A tryptophan stands in a loop beside an aspartate at this binding site, which also spans strand residues and a largely hydrophobic helical face. The target is a polymerase nucleotidyl transferase domain-containing protein from Candidatus Caldarchaeales, and the binder is a nanobody.

Target: MGVAEERKIMRKAAIESAVQAVGLIEKILGPVSAVVIGSYARGDFNQWSDVDLLVISPKFTKNPLNRFEQLIEVLKRYPSLEIIPLTPQDFQRQRKLKTPMAEEATRRGVVIRDELNIFS

Starting binder: QVQLVESGGGLVQAGGSLRLSCTASGRTFIIFAMAWFRQAPGKERDRVSAINRSGGRTWYHDSVKGRFTISRDNAKNTVYLQMNSLKPEDTAVYYCAASGGWKNIESNLVQYWGQGTQVTVSS

Predicted structure:
């Protein structure tokens, strides 16, 4: 199996995993917007790369550490996901500041779900 | 609300190896990215290595690349630093650190610190 075919299989598996994780997140938080960013969005990942998944929900608590606890079952089931949990206000601030994360999400992100109409 | 306890420090000859461990207690270990910092006498505390919550991403300071390996065992709530080919310049107090996210591994963003463990490398 060649390197190019191997990479296509890895990327497809990463996106499928993100879709499954977002489904579980929706059961926990209701409607969300979610986008894959980072190396899997850019295409420069390797077999040890985590999948960066930006998740936007108004249901995330104010304290960012508590957001990870809201998602503990997702983190346990999908250990290769690096979830970045933001409120819509957090993401709006990131966009206003033109942070690298917000720029990547809007320019190169692979949108998994957009029920909050953040990326449309 | 999280306690970090380092172990495995001590005296070792140059060229030798040492493995540091840091066990976390409290709530959920898997939510933390983990890091090792070190502070030599008269110097500032420097970031040595870091690992994200899954263990899939690692970072190393240039001075330790190829010699040190960070790993974690989430079932045991423990992060490790395997230190090989030790040099006298590696002598320092080593601190375990926990952060809520991979990108928050700078010292001013660390949420919890261990008490530190001394590593002394003799020539």
């Amino acid at each position: 199996m060649g390197v190019a075919e191997e990479r296509k299989i890895m990327r497809k598996a990463a996106i499928e995993s993100a879709v499954q994780a977002v489904g579980l997140i929706e059961k926990i938080l209701g409607p969300v917007s979610a986008v894959v960013i980072g190396s899997y969005a850019r295409g420069d990942f390797n077999q040890w790369s985590d999948v960066d998944l930006l998740v936007i929900s108004p249901k995330f608590t104010k304290n960012p550490l508590n957001r990870f606890e809201q998602l503990i079952e997702v983190l346990k089931r999908y250990p290769s996901l690096e979830i970045i949990p933001l409120t819509p206000q957090d993401f709006q601030r990131q966009r206003k500041l033109k942070t690298p994360m917000a720029e990547e999400a809007t320019r190169r992100g692979v949108v998994i779900r957009d029920e909050l109409n953040i990326f449309s | 609300q999280v306690q970090l306890v380092e172990s495995g420090g001590g005296l070792v000859q140059a060229g030798g190896s040492l493995r540091l461990s840091c066990t976390a207690s409290g709530r959920t270990f898997i939510i933390f990215a983990m890091a090792w910092f070190r502070q030599a006498p008269g110097k500032e505390r420097d970031r040595v290595s870091a690992i994200n919550r899954s263990g899939g991403r690692t970072w190393y300071h240039d001075s330790v690349k190829g010699r040190f390996t960070i790993s974690r065992d989430n079932a045991k709530n423990t992060v490790y630093l395997q230190m090989n080919s030790l040099k006298p310049e590696d002598t320092a107090v080593y601190y375990c650190a926990a952060s809520g996210g991979w990108k928050n591994i700078e010292s001013n963003l660390v949420q919890y610190w261990g008490q530190g463990t001394q590593v002394t490398v003799s020539s």

Numbering is sequential along each chain, not by an antibody scheme. All structures and binding outcomes here are computed, with no measurements behind them.

Initially, the binder's CDR1 lies against the target's L65, F68, E69 and I72, while CDR2 meets the acidic D50, D52 and E82. Each variant modifies, and is compared with, the working design, the best so far.

Problem: Does predicted binding get worse or better with G56E?

Solution: Worse, most likely. G56 in CDR2 grazes the target's W48 and D50, and with glutamate the binder has no reliable pose. Repulsion from D50 is a plausible cause.

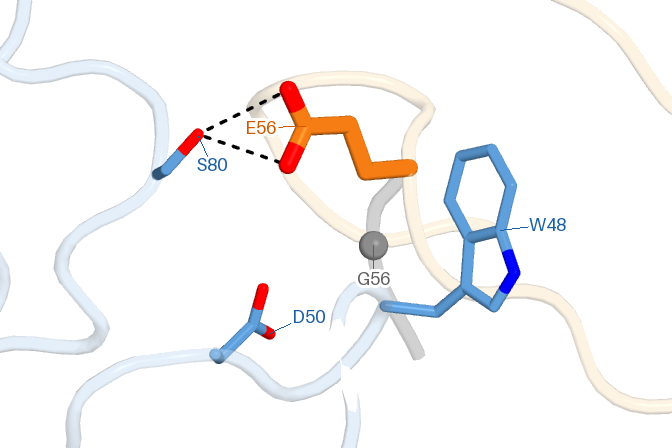
G56E near target W48, D50 and S80, with the old side chain gray, the new one orange and target residues blue. Only one of the repeated predictions is pictured each time, with dashes for its possible hydrogen bonds; the discussion ignores those that don't recur across predictions.

Problem: Any predicted binding penalty from F32I+R53S?

Solution: Yes, a penalty. F32 in CDR1 rests on the target's L65, while R53 in CDR2 lies against F68 and L75 and forms a salt bridge with E82. The smaller side chains leave the pose uncertain, and either could be responsible.

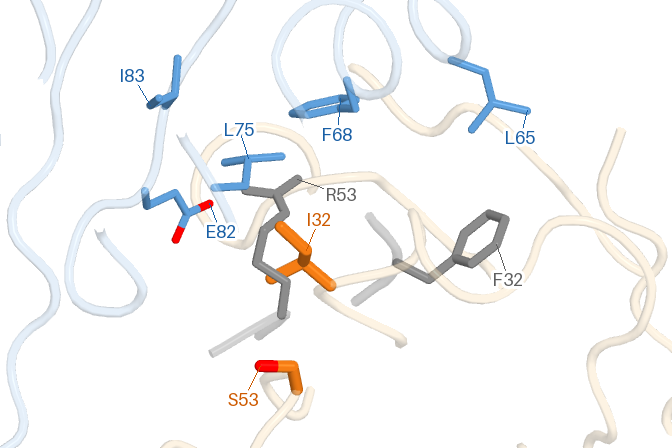
F32I+R53S with target L65, F68, L75 and E82.

Problem: Does G56A+Q111H reduce predicted affinity?

Solution: No, it raises it. A56 still grazes the target's W48 and D50, and H111 in CDR3 lies against L65 as glutamine did. The binder's R27 gains packing against target E69, but such small shifts single out neither replacement. Both enter the working design.

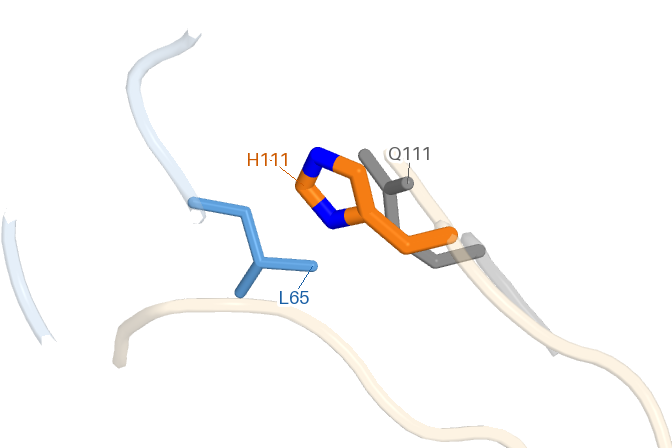
Q111H beside target L65.

Problem: Is modelled binding worse or better with R53K?

Solution: Much worse, most likely. R53 now hydrogen-bonds to the backbone of the target's L75 and L81. Lysine keeps the charge but gives no dependable pose, suggesting that arginine's broad, hydrogen-donating guanidinium group matters.

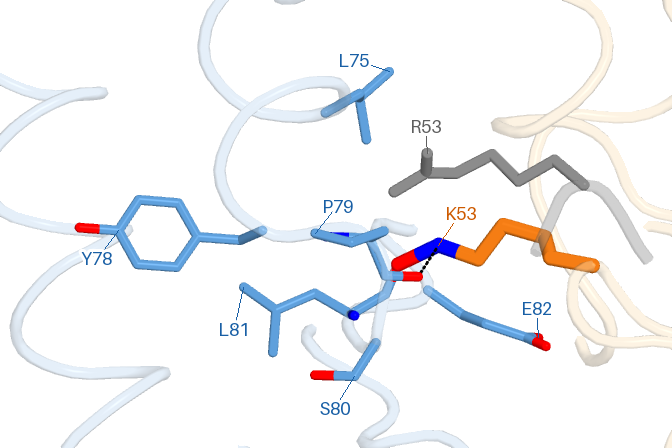
R53K among target L75, Y78, P79 and L81.

Problem: Is a binding penalty expected from I31A+Y112F?

Solution: Yes, a large one. I31 in CDR1 contacts the target's F68 and E69, and Y112 in CDR3 contacts L65. Trimming the isoleucine and removing the tyrosine's hydroxyl unsettles the pose, perhaps through lost packing on the helix.

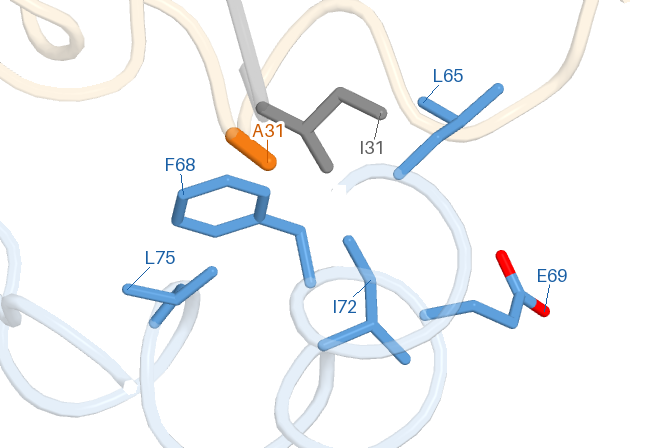
I31A facing target F68, E69 and I72.

Problem: Does A56R lower computed affinity?

Solution: No, it leaves it about as is. Where alanine only brushes the target, arginine forms a salt bridge with D50 and a hydrogen bond to S80. These added contacts do not explain the flat result, and A56 stays.

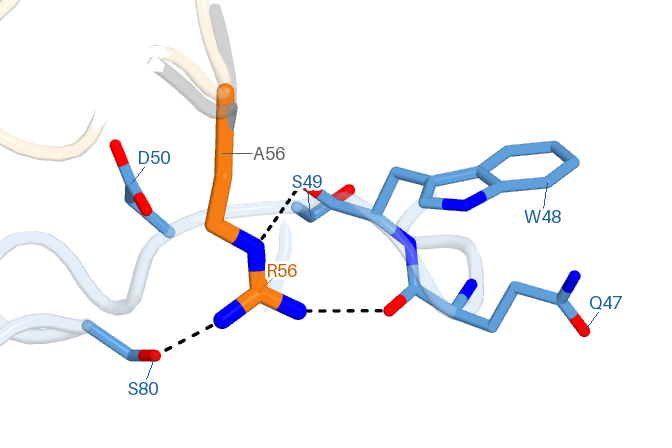
A56R near target W48, D50 and S80.

Problem: Does K103H make predicted binding worse or better?

Solution: Much better, most likely. K103 in CDR3 hardly reaches the target's I84, whereas histidine settles against it. A compact, mostly neutral ring probably suits this hydrophobic strand residue better than a flexible, charged chain. The working design takes H103.

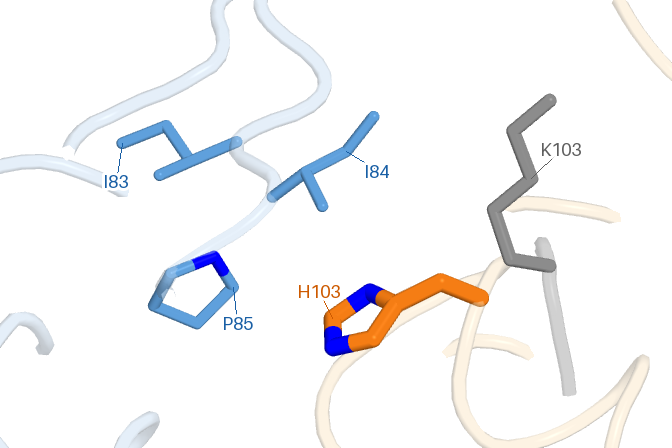
K103H beside target I83, I84 and P85.

Problem: Any modelled binding penalty from W102S+V110R?

Solution: Yes, a heavy one. In CDR3, serine turns W102's faint contact with the target's E82 into a hydrogen bond, while R110 loses valine's light touch on L65. The binder's R53 gains a salt bridge with E82 but releases the L75 and Y78 backbone, and N52 loses its bond to E82. This CDR2 rearrangement may be the cost.

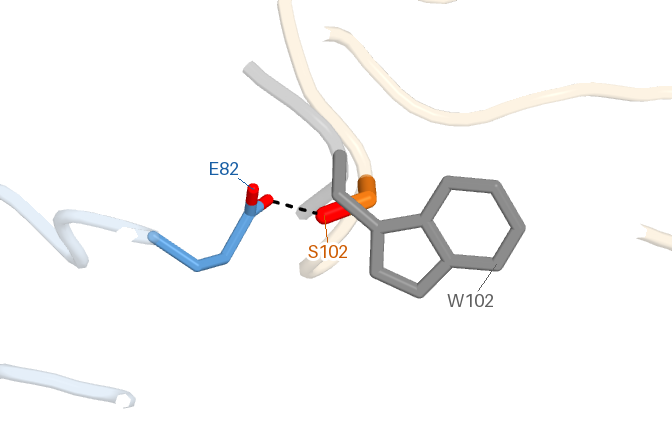
W102S beside target E82.

Problem: Does F32M+W102I reduce predicted affinity?

Solution: Yes, sharply. F32 now leans on the target's F68, and W102 skims E82. With both aromatic rings gone, the binder has no reliable placement, though their separate roles remain unclear.

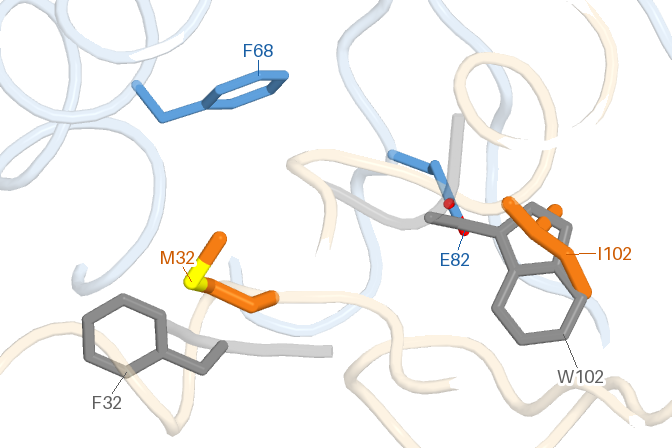
F32M+W102I with target F68 and E82.

Problem: Is binding expected to get worse or better with R53W+R57Y?

Solution: Much worse. R53 bonds to the target's backbone at L75, Y78 and L81, and R57 in CDR2 pairs with D52. The aromatic variant has no dependable pose, plausibly because rings cannot reproduce these bonds and charges.

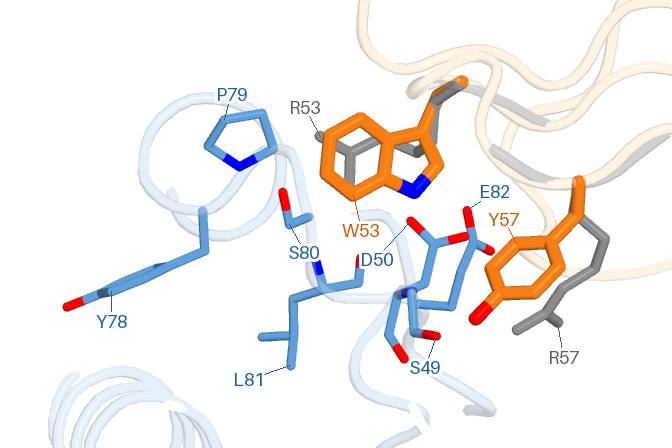
R53W+R57Y, laid onto the earlier design's pose, near target D50, Y78, P79 and L81.

Problem: Any computed binding penalty from F32Y+Y112W?

Solution: None; it's a bonus. Y32 swaps packing on the target's F68 for a hydrogen bond from its hydroxyl to E69. W112 loses tyrosine's faint contact with F68, and the binder's I31 also leaves F68. The new bond may help, but neither replacement is tested alone. Both are carried forward.

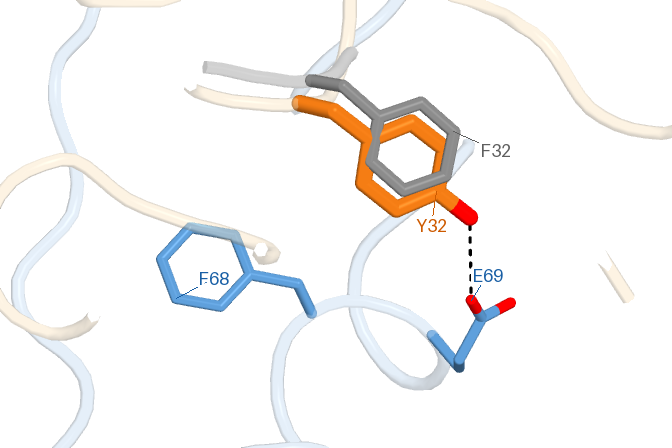
F32Y with target F68 and E69.

Problem: Does G100L reduce modelled affinity?

Solution: Yes, greatly. G100 in CDR3 just brushes the target's F68. Leucine presses against it, but the binder's Y32 loses its bond to E69. Added bulk may crowd the interface, or the loop may need glycine's flexibility.

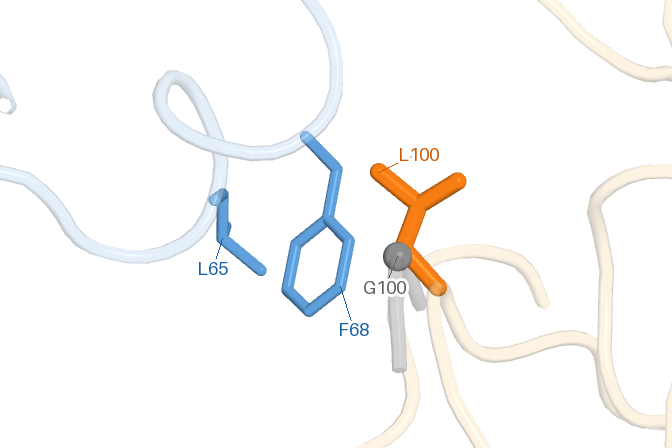
G100L near target L65 and F68.

Problem: Does predicted binding get worse or better with R27G+R53Y?

Solution: Much worse, most likely. The variant removes CDR1's salt bridge from R27 to the target's E69, along with the arginine that grips the L75, Y78 and L81 backbone. Its pose is uncertain, and the result with lysine makes R53 the likelier cause.

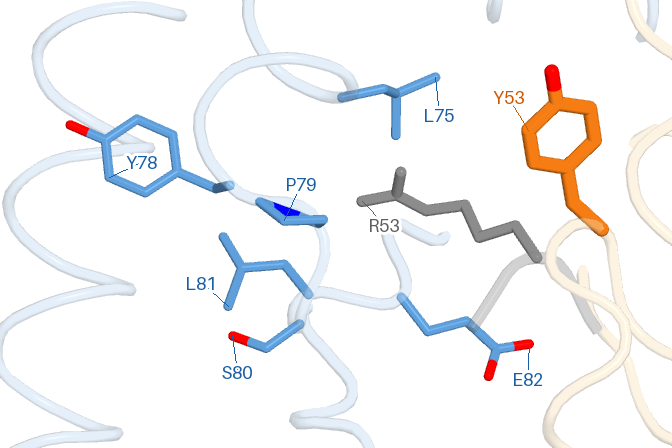
R53Y among target L75, Y78, P79 and L81.

Problem: Is a binding penalty expected from R53Y+N104Y?

Solution: Yes, a large one. N104 in CDR3 only skims the target's P64, L65 and F68, while R53 supplies backbone bonds. No reliable pose emerges. Losing R53 could account for this, so tyrosine at 104 cannot be judged.

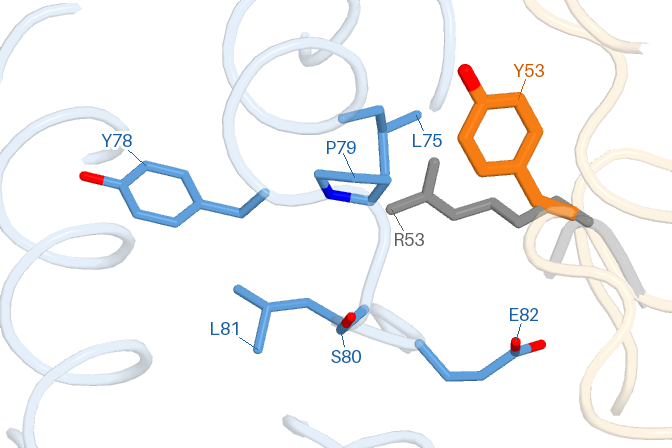
R53Y with target L75, P79, L81 and E82.

Problem: Does R27F+H111L lower predicted affinity?

Solution: No, it raises it. F27 gives up the salt bridge with the target's E69 and makes no steady contact, and the binder's Y32 loses E69 too. L111 keeps packing against target L65 without histidine's bond to its backbone. Meanwhile the binder's T28, I31 and L109 gain packing on the target's I72, F68 and L65, respectively. Broader hydrophobic contact apparently outweighs the polar losses, and both replacements join the working design.

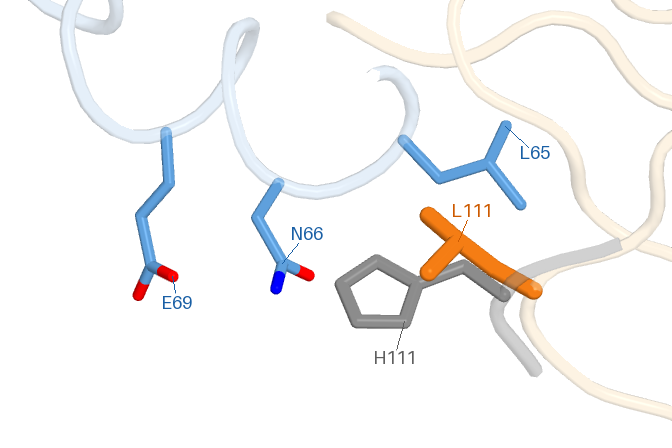
H111L near target L65, N66 and E69.

Problem: In this working design, is modelled binding worse or better with G100L?

Solution: Much worse, most likely. Glycine grazes the target's L65 and F68, and leucine leaves the pose uncertain. Y32's bond to target E69 is already absent, which points to crowding or loop shape instead.

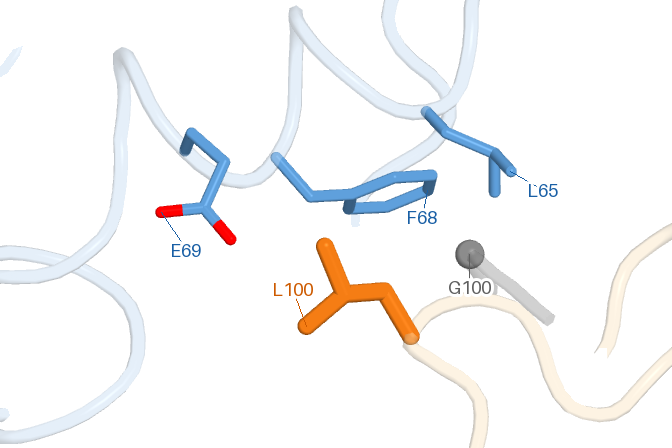
G100L with target L65, F68 and E69.

Problem: Any predicted binding penalty from S54N+G100H?

Solution: Yes, a steep one. S54 in CDR2 hydrogen-bonds to the target's D50, and G100 sits close to L65 and F68. Enlarging both gives no dependable pose. This fits a need for glycine at 100, although S54N may contribute.

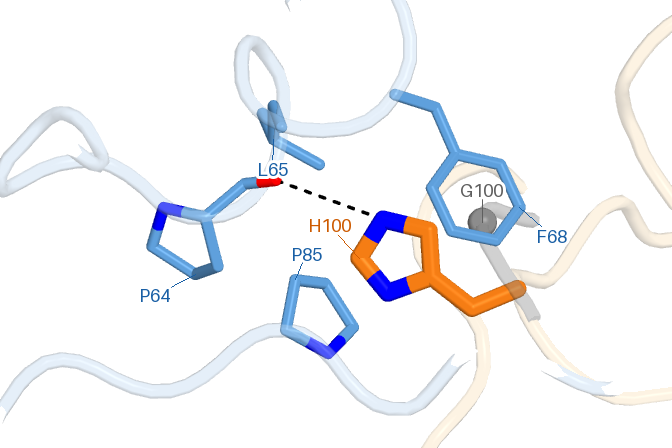
G100H near target P64, L65, F68 and P85.

Problem: Does L109V reduce computed affinity?

Solution: Yes, it reduces it. Both side chains at this CDR3 position rest on the target's L65, so the contacts offer no clear explanation. The shorter valine may cover it less well.

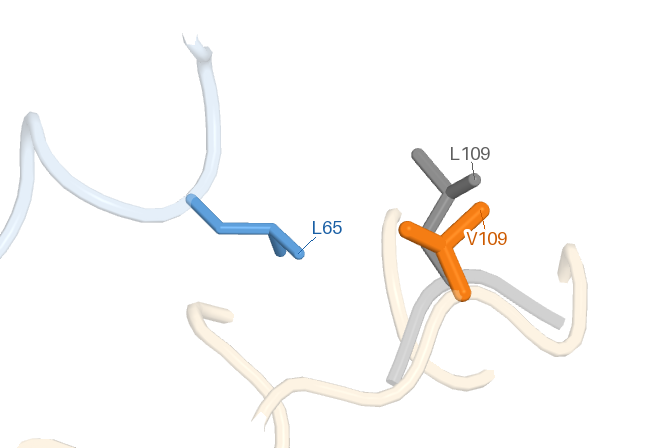
L109V beside target L65.

The best design overall carries R27F+F32Y+G56A+K103H+Q111L+Y112W. It has a confidently modelled interface and is predicted to bind far better than the start.

Final binder: QVQLVESGGGLVQAGGSLRLSCTASGFTFIIYAMAWFRQAPGKERDRVSAINRSGARTWYHDSVKGRFTISRDNAKNTVYLQMNSLKPEDTAVYYCAASGGWHNIESNLVLWWGQGTQVTVSS

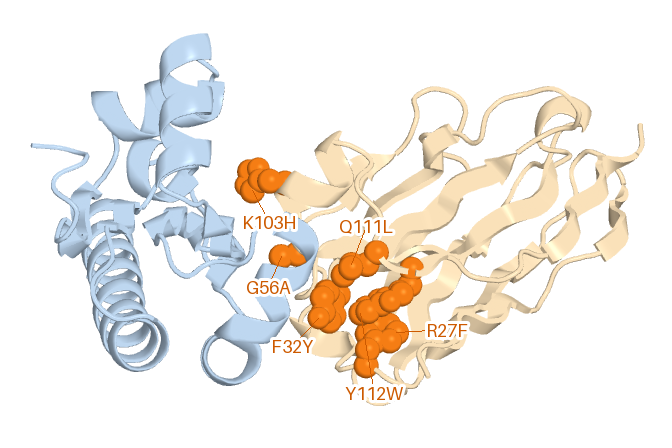
The final complex, with the target pale blue, the binder pale orange and side chains that differ from the start as orange spheres.

The predictions favor hydrophobic cover for the target's helical face: binder L109 and L111, joined by N104, on L65; I31 on F68, I72 and L75; and T28 on I72. Bonds to target E69 appear dispensable. On the strand, they favor histidine at 103 against I84, and the best design retains W102 against E82.

CDR2 supplies the main polar contacts. The predictions favor arginine at 53 for the target's L75, Y78 and L81 backbone, and even lysine is a poor substitute. The best design also keeps N52 bonded to target D50 and E82, S54 to D50, and R57 paired with D52. Predicted binding suffers with glutamate at 56, bulk at 100 or valine at 109, and in the paired variants that remove the ring at 32 or 102.